The target is a DUF5329 domain-containing protein from Adhaeribacter, and the sequence used may represent just one domain of it.

Target sequence: MHKLFTFTFALLLTGWSQQVMAQQGKTGGIKPATVSARKLTEDQKIEHLINYIRGLEGATFIRNGSEYSAKAAAEHLELKRKNAGSRIKTARQFIDNLASESSMSGKKYQIRMKEGKTYFSRELLLKELERIEK

Its site combines helical residues, including His76, Leu79 and Asn83, with Arg63 on a strand and loops spanning Gly85 to Ile88 and Ser103 to Ser105. The binder is a 118-residue nanobody, numbered sequentially rather than by an antibody scheme.

Starting binder sequence: QVKLEESGGGLVQAGGSLRLSCAASGRTSSIYEVGWFRQTPGKERELVAAIDLIEGTIHYADSVKGRFTISRDNAKSTVYLQMNSLKPEDTAVYYCAALAKGSLGKYWGPGTQVTVSS

Folding the sequences together gives this model.
């Protein structure tokens, strides 16, 4: 099971409601309220991104040339967020200022996935943020 | 907010030792990481050693590992770089830098020259 945020909240379709479905078709692609109900606060987005990192089982995080587990990487990001305090207000700021590179060295964070492919952490985090904001 | 000042640089013969000090003033309780950098003319500043003041973790560049030791004295708000077995290639301006809570950038000291003669 991937640790990606998925639509386990997805859908609570009414399996047998006949009349409700007809009304949803009238506005031609307006999304159900469930899409709108997934509007996350910025703090919730940041927490999700940290949990996304924590859940990358078998992944290796590379920081300043050293290797760390997903759990250790998530704990490090929590510490950076706590130390940044109110200077980080948005998920985008969290990615750009804390989760993309070492604050001391400027070296970019990398993630080697269990199948062997390596990505910049920023790349994966921006993609996940985009996914949860749609 | 945070001010850093290096001391302890100077001229030393190869094989010798120096101890650099990075004294912090201002909002020193907000500092959570300190690093030593060095720069030779025409090259980018490179991280030499860093210490996380919360967790205590330490990092060294490969070129200095086993010869340099970073340490701290929290009561004096001072971080040290003990440099042993110095080589001419250690010649550089040494800077300390600090990360502080509530700030996104590094605070820098003005630097101290270290010259290792052969």
């Amino acid at each position: 099971m991937h640790k990606l945020f998925t639509f386990t909240f997805a859908l609570l379709l009414t399996g047998w409601s006949q009349q409700v479905m007809a009304q949803q078709g009238k506005t031609g692609g307006i999304k159900p309220a469930t899409v709108s109900a997934r509007k996350l606060t910025e703090d919730q987005k940041i927490e999700h991104l940290i949990n996304y990192i924590r859940g990358l089982e078998g992944a290796t995080f590379i920081r300043n040339g050293s290797e760390y587990s997903a759990k250790a990487a998530a704990e490090h990001l929590e510490l950076k967020r706590k130390n940044a305090g109110s200077r980080i207000k948005t998920a985008r700021q969290f990615i750009d200022n804390l989760a993309s590179e070492s604050s001391m060295s400027g070296k970019k964070y990398q993630i080697r996935m269990k199948e062997g492919k390596t990505y910049f952490s920023r790349e994966l985090l921006l993609k996940e943020l985009e996914r949860i904001e749609k | 907010q945070v001010k850093l000042e290096e001391s302890g640089g100077g001229l030393v013969q190869a094989g010798g030792s120096l101890r650099l000090s990075c004294a912090a003033s201002g909002r020193t309780s907000s500092i959570y990481e300190v690093g030593w950098f060095r720069q030779t003319p025409g090259k980018e500043r490179e991280l030499v050693a860093a210490i996380d003041l919360i967790e205590g973790t330490i990092h060294y560049a490969d070129s200095v590992k086993g010869r340099f030791t970073i340490s701290r004295d929290n009561a004096k708000s001072t971080v040290y770089l003990q440099m042993n077995s110095l080589k001419p290639e250690d010649t550089a301006v040494y800077y300390c830098a600090a990360l502080a809570k509530g700030s996104l950038g590094k605070y820098w000291g003005p630097g101290t020259q270290v010259t290792v003669s052969s």

Initially, binder Glu33, Phe37, Leu47, Leu99 and Lys106 gather around target Met104. Binder Tyr32, Lys101 and Gly102 meet target Asn83, while binder Leu104 lies against target Arg87. Each mutant carries replacements in the template, meaning the best binder so far. All structures and outcomes are computed, and none has been tested experimentally.

## Mutant 1: positions 99 and 104

For Leu99→Glu with Leu104→Val, the predicted call is worse. In the template, these CDR3 leucines cover target Ser103 and Met104, and target Arg87, respectively. The mutant cannot be placed reliably, so its contacts are unknown. A carboxylate beside methionine is plausibly costly, but the shorter valine may also contribute.

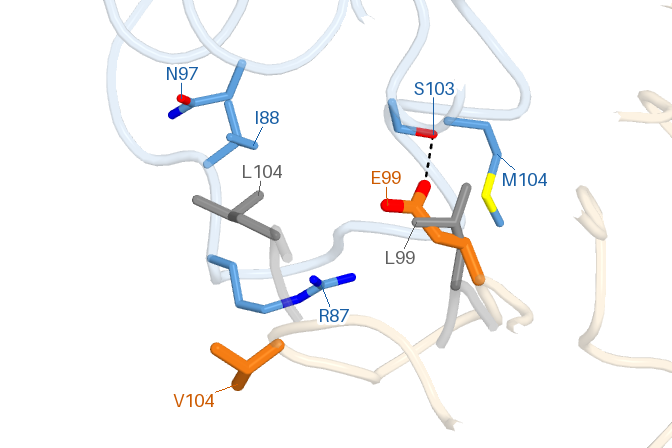
Leu99→Glu and Leu104→Val, with old side chains in gray, new ones in orange, and target Arg87, Ser103, Met104 and their neighbors in blue. Here and below, any dashes link polar atoms that lie close in one sampled model; the description keeps to bonds found in a majority of the models.

## Mutant 2: position 32

Set against the template, the Tyr32→Asn mutant is predicted to bind more weakly. The CDR1 tyrosine rests against target Asn83, and without it no dependable binding arrangement emerges. An aromatic ring probably offers the target's amide a broad surface that a small asparagine cannot supply.

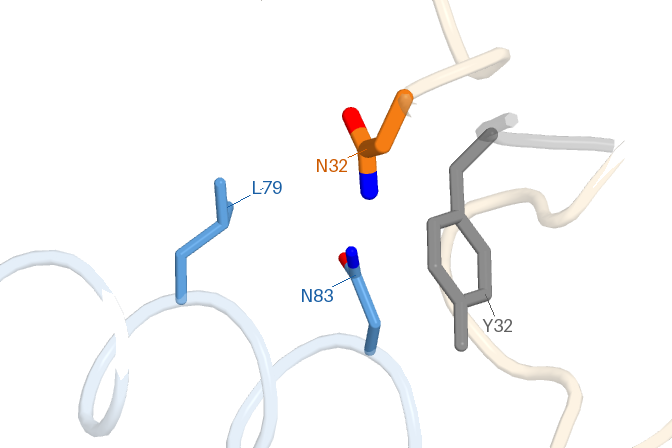
Tyr32→Asn beside target Leu79 and Asn83.

## Mutant 3: position 53

Introducing Leu53→Phe leaves the computed affinity about unchanged. Neither side chain makes a lasting contact with the target from this CDR2 position, so the larger ring apparently has nothing to engage. The template keeps leucine.

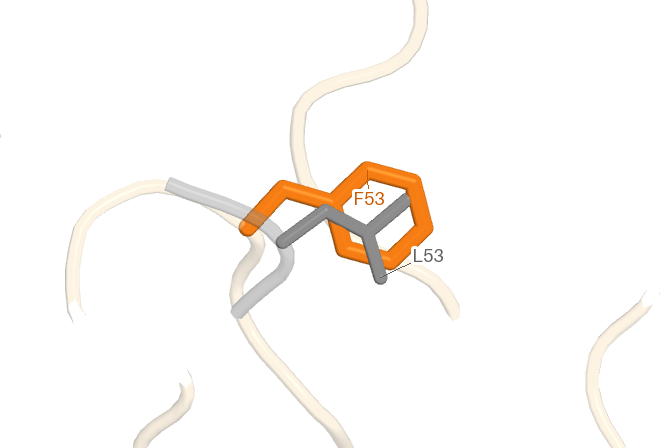
Leu53→Phe, with the old binder laid onto the new pose and no target residue near enough to draw.

## Mutant 4: positions 52, 54 and 101

The mutant combining Asp52→Asn, Ile54→Thr and Lys101→Arg is expected to bind far more strongly than the template. In CDR2, positions 52 and 54 previously had no stable hold on the target. Now Thr54 sits against target Leu79, Asn52 grazes it, and the unchanged binder Glu55 gains a hydrogen bond to target His76. In CDR3, Arg101 keeps lysine's contact with target Asn83 and adds a hydrogen bond to it.

CDR2 seems to settle against the helical surface, though this mutant alone cannot apportion the credit. It becomes the template.

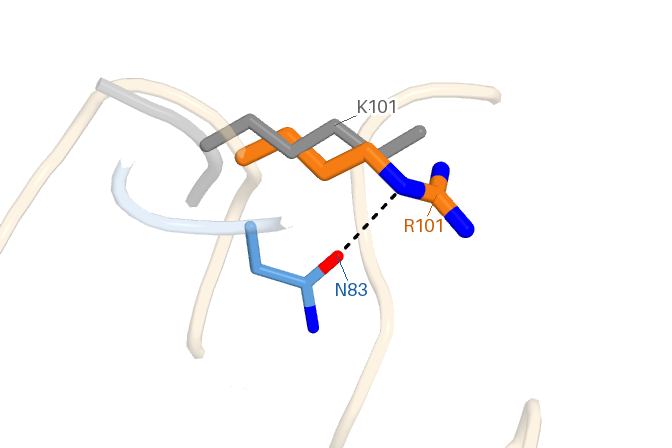
Lys101→Arg beside target Asn83.

## Mutant 5: position 104

Leu104→Asp leaves the modeled complex about as stable as before. The binder's leucine lies against target Arg87 and Ile88, whereas aspartate forms a salt bridge with Arg87, and binder Ser103 adds a backbone hydrogen bond to that arginine. The polar gains may simply offset the lost nonpolar contact. Leucine stays.

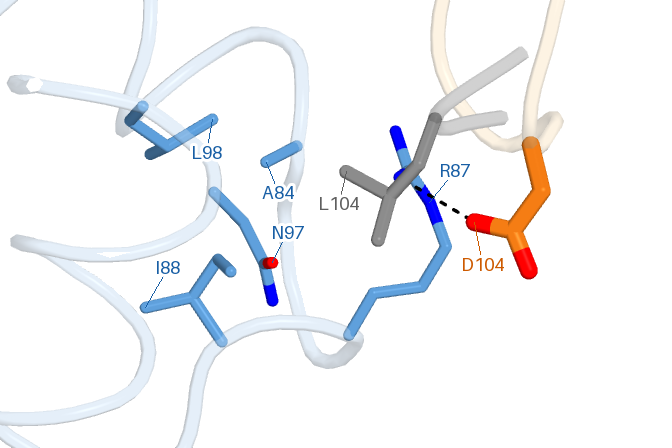
Leu104→Asp among target Ala84, Arg87, Ile88, Asn97 and Leu98.

## Mutant 6: position 101

For Arg101→Lys, the predicted binding outlook is positive. The restored lysine still leans on target Asn83 but lacks arginine's hydrogen bond, so the contacts do not explain the improvement. The reversion does show that the gain in mutant 4 comes from the CDR2 pair. The template now carries Asn52, Thr54 and Lys101.

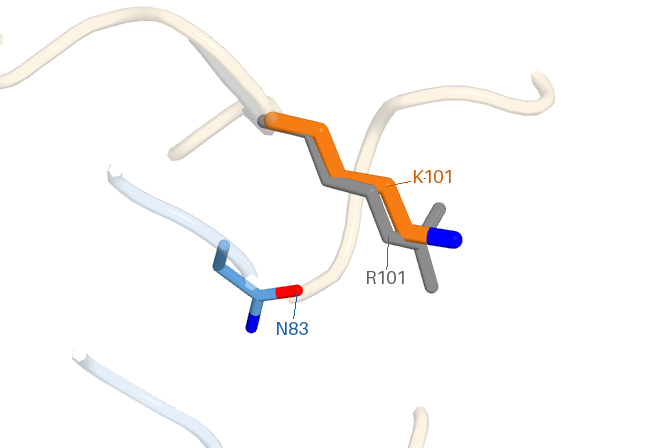
Arg101→Lys beside target Asn83.

## Mutant 7: positions 52, 54 and 103

For Asn52→Asp, Thr54→Ile and Ser103→Asp together, the computed call is far worse. Binder Asp103 turns serine's marginal contact with target Arg87 into a salt bridge. Position 52 has no persistent contact either way, and Ile54 still meets target Leu79, but binder Glu55 loses its hydrogen bond to target His76. Undoing the favorable CDR2 pair is the likeliest cause, and the new salt bridge does not rescue it.

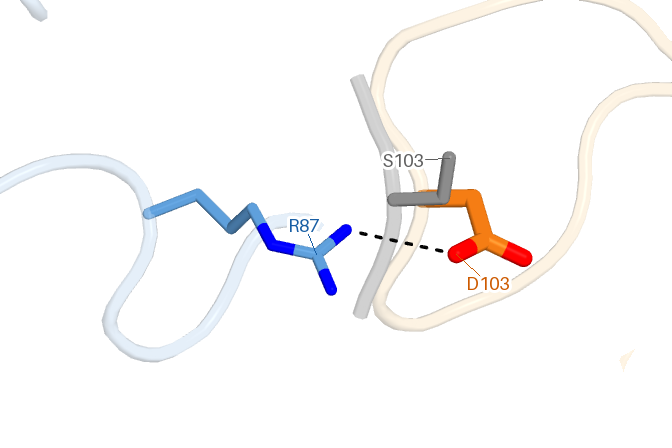
Binder Ser103→Asp beside target Arg87.

## Mutant 8: position 106

Compared with the template, the Lys106→Ser mutant is predicted to bind far more weakly. Both CDR3 residues contact target Met104, but the binder shifts. Its Leu47 leaves target Met104 and Ser105, and its Glu55 loses a salt bridge with target Arg63.

Binder His59 gains a hydrogen bond to target Ser66, and binder Ala97 and Trp108 reach Met104, evidently without compensating. The long lysine may help set the orientation of the whole binder.

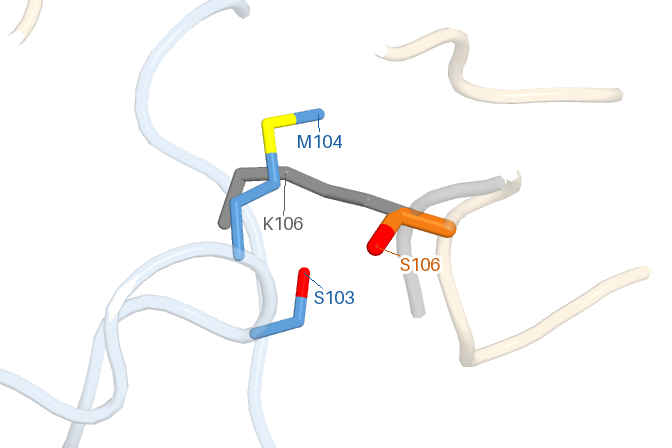
Lys106→Ser near target Ser103 and Met104, with the old binder laid onto the new pose.

## Mutant 9: positions 32, 34 and 99

Introducing Tyr32→Gln, Val34→Ile and Leu99→Phe sharply lowers the predicted affinity. In the template, Tyr32 meets target Asn83, Val34 just brushes target Met104, and Leu99 covers target Ser103 and Met104. The mutant has no trustworthy placement. Losing the tyrosine is already unfavorable in mutant 2, and the larger residues may additionally crowd the methionine.

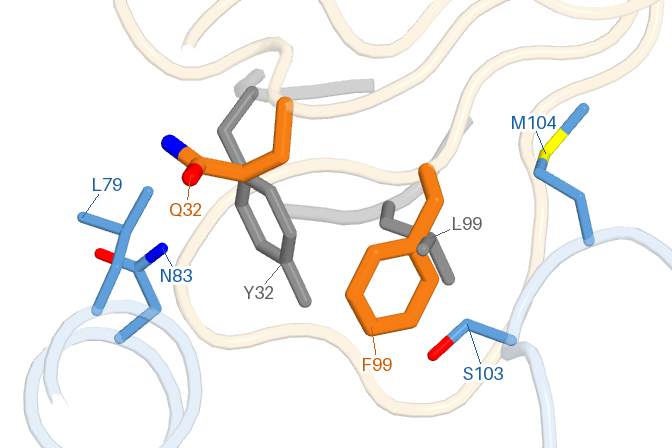
Leu99→Phe and Tyr32→Gln with target Leu79, Asn83, Ser103 and Met104.

## Mutant 10: positions 32 and 55

The Tyr32→His and Glu55→Gly mutant is expected to show much weaker binding. Histidine preserves the contact with target Asn83. Glycine, however, gives up everything the CDR2 glutamate provides: a salt bridge with target Arg63, a hydrogen bond to His76, and packing against His76 and Leu79. That loss is the more visible explanation, although histidine may share the blame.

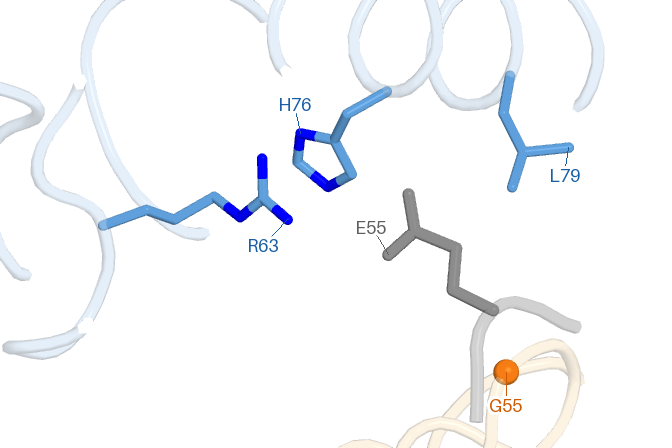
Glu55→Gly with target Arg63, His76 and Leu79.

## Mutant 11: positions 33, 57 and 100

Together, Glu33→Leu, Thr57→Trp and Ala100→His greatly destabilize the modeled complex. In the template, Glu33 of CDR1 flanks target Met104, Thr57 of CDR2 skims target Arg63 and Tyr68, and Ala100 of CDR3 only just reaches target Asn83. The mutant's position is too uncertain to assign contacts. Large rings may not fit where small residues sat, but no replacement is isolated.

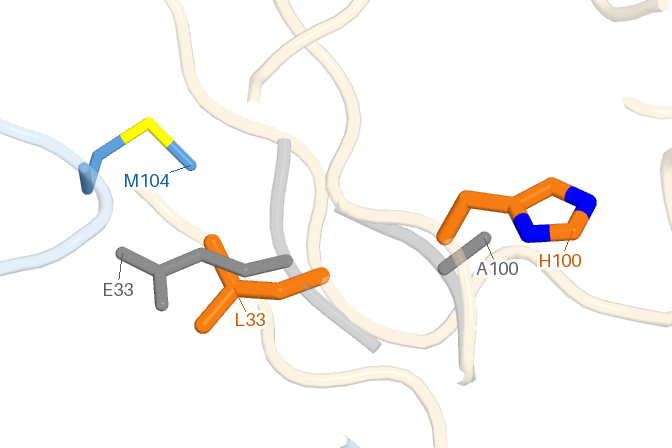
Glu33→Leu and Ala100→His with target Met104.

## Mutant 12: position 54

For Thr54→Met, the predicted binding outlook is negative. Both side chains lie against target Leu79, so the contacts give no clear reason. A short polar residue may suit this spot, close to target Asn83, better than a long nonpolar one. The template remains mutant 6.

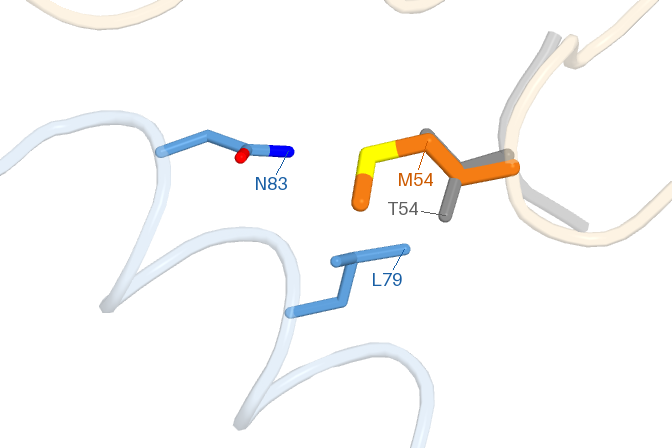
Thr54→Met beside target Leu79 and Asn83.

## Mutant 13: positions 50 and 99

For Ala50→Val with Leu99→Arg, the modeled call is far worse. Valine in CDR2 makes fuller contact with target Met104 than alanine does, and arginine retains leucine's contacts with target Ser103 and Met104. However, the binder's framework Leu47 loses touch with the methionine. Added bulk, or a charge in this largely nonpolar cluster, could disturb the fit.

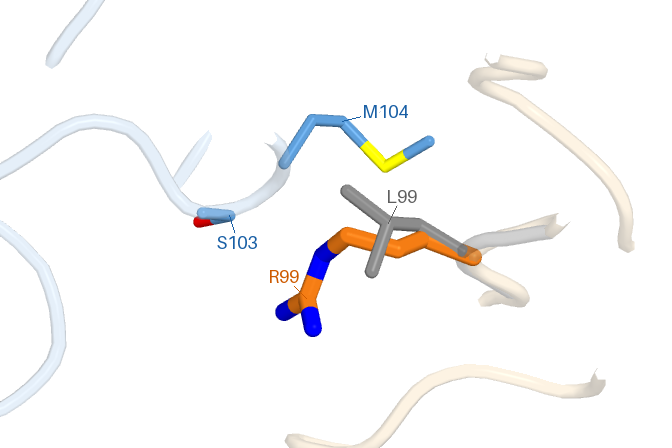
Leu99→Arg beside target Ser103 and Met104.

## Mutant 14: positions 54 and 102

Against the template, the Thr54→Asp and Gly102→Glu mutant is predicted to bind more tightly. Asp54 exchanges contact with target Leu79 for a hydrogen bond to target Asn83. In CDR3, Glu102 keeps glycine's backbone-to-backbone hydrogen bond with Asn83 but drops the one to target Arg87. It also lies over target Gly85 and hydrogen bonds to both the backbone and side chain of Ser86.

Carboxylates accept hydrogen bonds well, which probably suits the donors where this helix runs into a loop. Either replacement or both could account for the gain, and both enter the template.

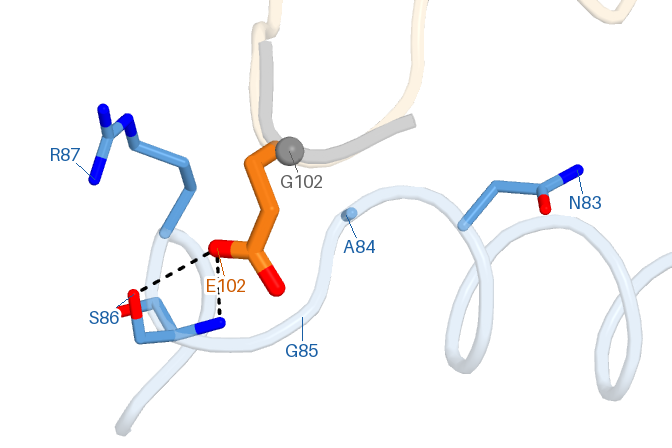
Gly102→Glu alongside target Asn83, Ala84, Gly85, Ser86 and Arg87.

## Mutant 15: positions 32, 59 and 99

Introducing Tyr32→Leu, His59→Gln and Leu99→Ile greatly decreases the computed affinity. Each position keeps its target partners: Asn83 for Leu32, Ser103 and Met104 for Ile99, and Asn64 for Gln59 in CDR2, whose hydrogen bond goes to the side chain rather than the backbone.

Elsewhere, binder Asp54 loses its bond to Asn83, and binder Glu102 loses target Gly85 and the Ser86 backbone. Modest changes of shape seem able to disturb polar contacts at a distance.

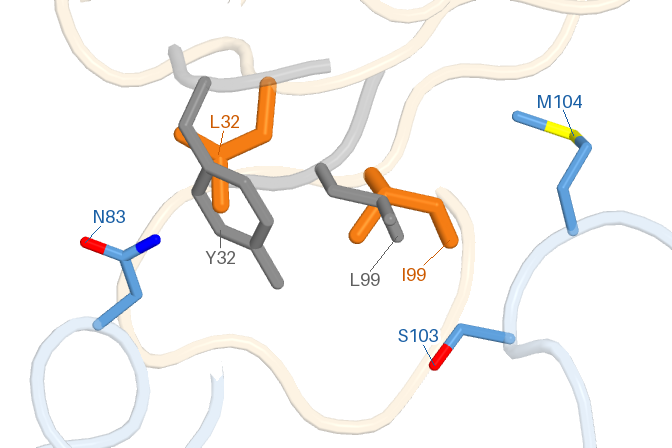
Leu99→Ile and Tyr32→Leu with target Asn83, Ser103 and Met104.

## Mutant 16: position 104

The Leu104→Lys mutant is expected to bind on a par with the template. Leucine here touches target Arg87, Ile88 and Asn97. Lysine keeps only Arg87, to which binder Ser103 gains a backbone hydrogen bond. Since aspartate is also neutral in effect, charge appears to matter little at this position. Leucine is retained.

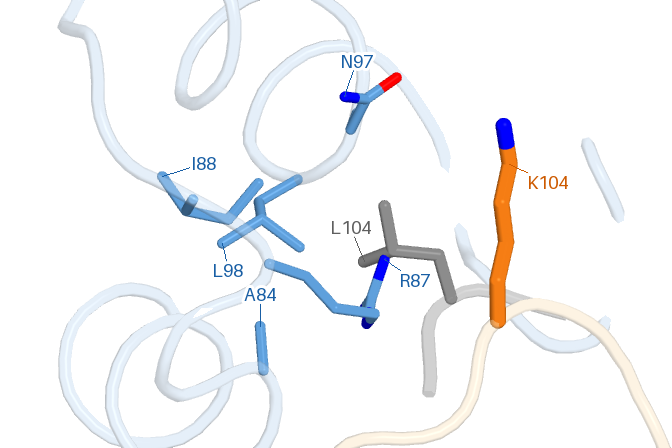
Leu104→Lys among target Ala84, Arg87, Ile88, Asn97 and Leu98.

## Mutant 17: positions 33 and 101

Glu33→Val with Lys101→Tyr is predicted to destabilize the complex severely. The original residues rest against target Met104 and Asn83, respectively, and the mutant finds no convincing way to dock. Long, flexible side chains may fit these surfaces better than a branched valine or a rigid ring, but the two effects cannot be separated.

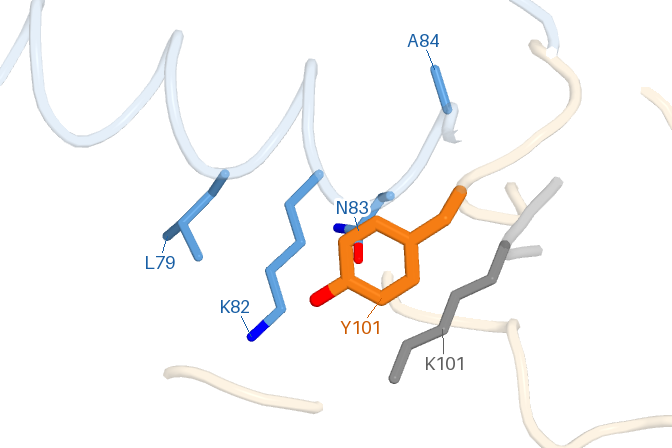
Lys101→Tyr near target Leu79, Lys82, Asn83 and Ala84, with the mutant laid onto the template's pose.

## Mutant 18: positions 32, 99 and 102

For Tyr32→Met, Leu99→Ile and Glu102→Pro, the computed binding outlook is strongly negative. Met32 still meets target Asn83, and Ile99 still meets target Ser103 and Met104. Pro102 makes a backbone hydrogen bond to target Arg87 but loses glutamate's contacts with Asn83, Gly85 and Ser86, while binder Leu104 parts from Arg87.

Proline has no backbone NH, which probably explains the loss of the Asn83 bond that both glycine and glutamate make. The other replacements may add to the penalty.

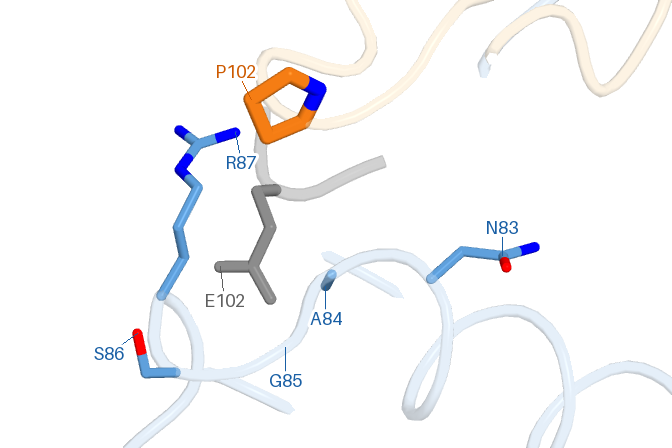
Glu102→Pro alongside target Asn83, Ala84, Gly85, Ser86 and Arg87.

## The best design and what the target favors

Mutant 14 is the best design, with a confidently modeled interface and far better predicted binding than the start. Its net replacements are Asp52→Asn, Ile54→Asp and Gly102→Glu.

Final binder sequence: QVKLEESGGGLVQAGGSLRLSCAASGRTSSIYEVGWFRQTPGKERELVAAINLDEGTIHYADSVKGRFTISRDNAKSTVYLQMNSLKPEDTAVYYCAALAKESLGKYWGPGTQVTVSS

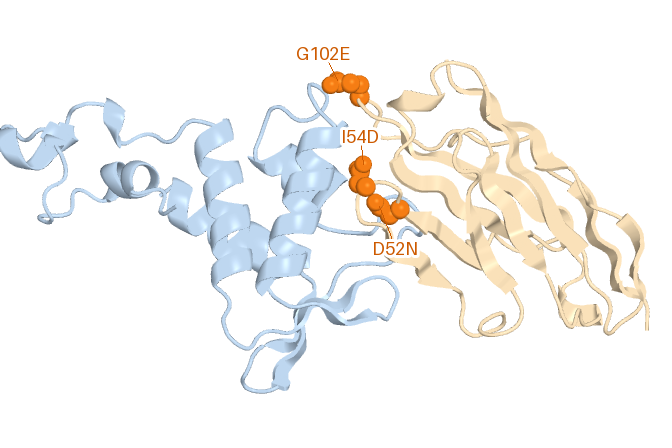
The final complex, with the target in pale blue, the binder in pale orange and the side chains that differ from the start as orange spheres.

The predictions favor keeping target Met104 enclosed by binder Glu33, Phe37, Leu47, Leu99 and Lys106, with the lysine also hydrogen bonding to the backbone of target Ser103 and Met104. Shortening that lysine to serine is costly by itself. Every mutant altering Glu33 or Leu99 also fares worse, though always with other replacements present, and Phe37 and Leu47 are untested.

Around target Asn83, they favor tyrosine at binder position 32, lysine over arginine at 101, and a glutamate at 102 that keeps the backbone bond while reaching target Ser86. In CDR2, the preferred combination is Asn52, a short polar residue at 54, Glu55 facing target Arg63 and His76, and His59 against target Asn64. Several of these preferences rest on combined replacements.

Binder positions 53 and 104 tolerate the alternatives tried, and neither mutant with a new salt bridge to target Arg87 improves on its template. The predictions argue against adding bulk or charge around target Met104, replacing Tyr32, stripping the side chain from Glu55, or putting proline at binder position 102.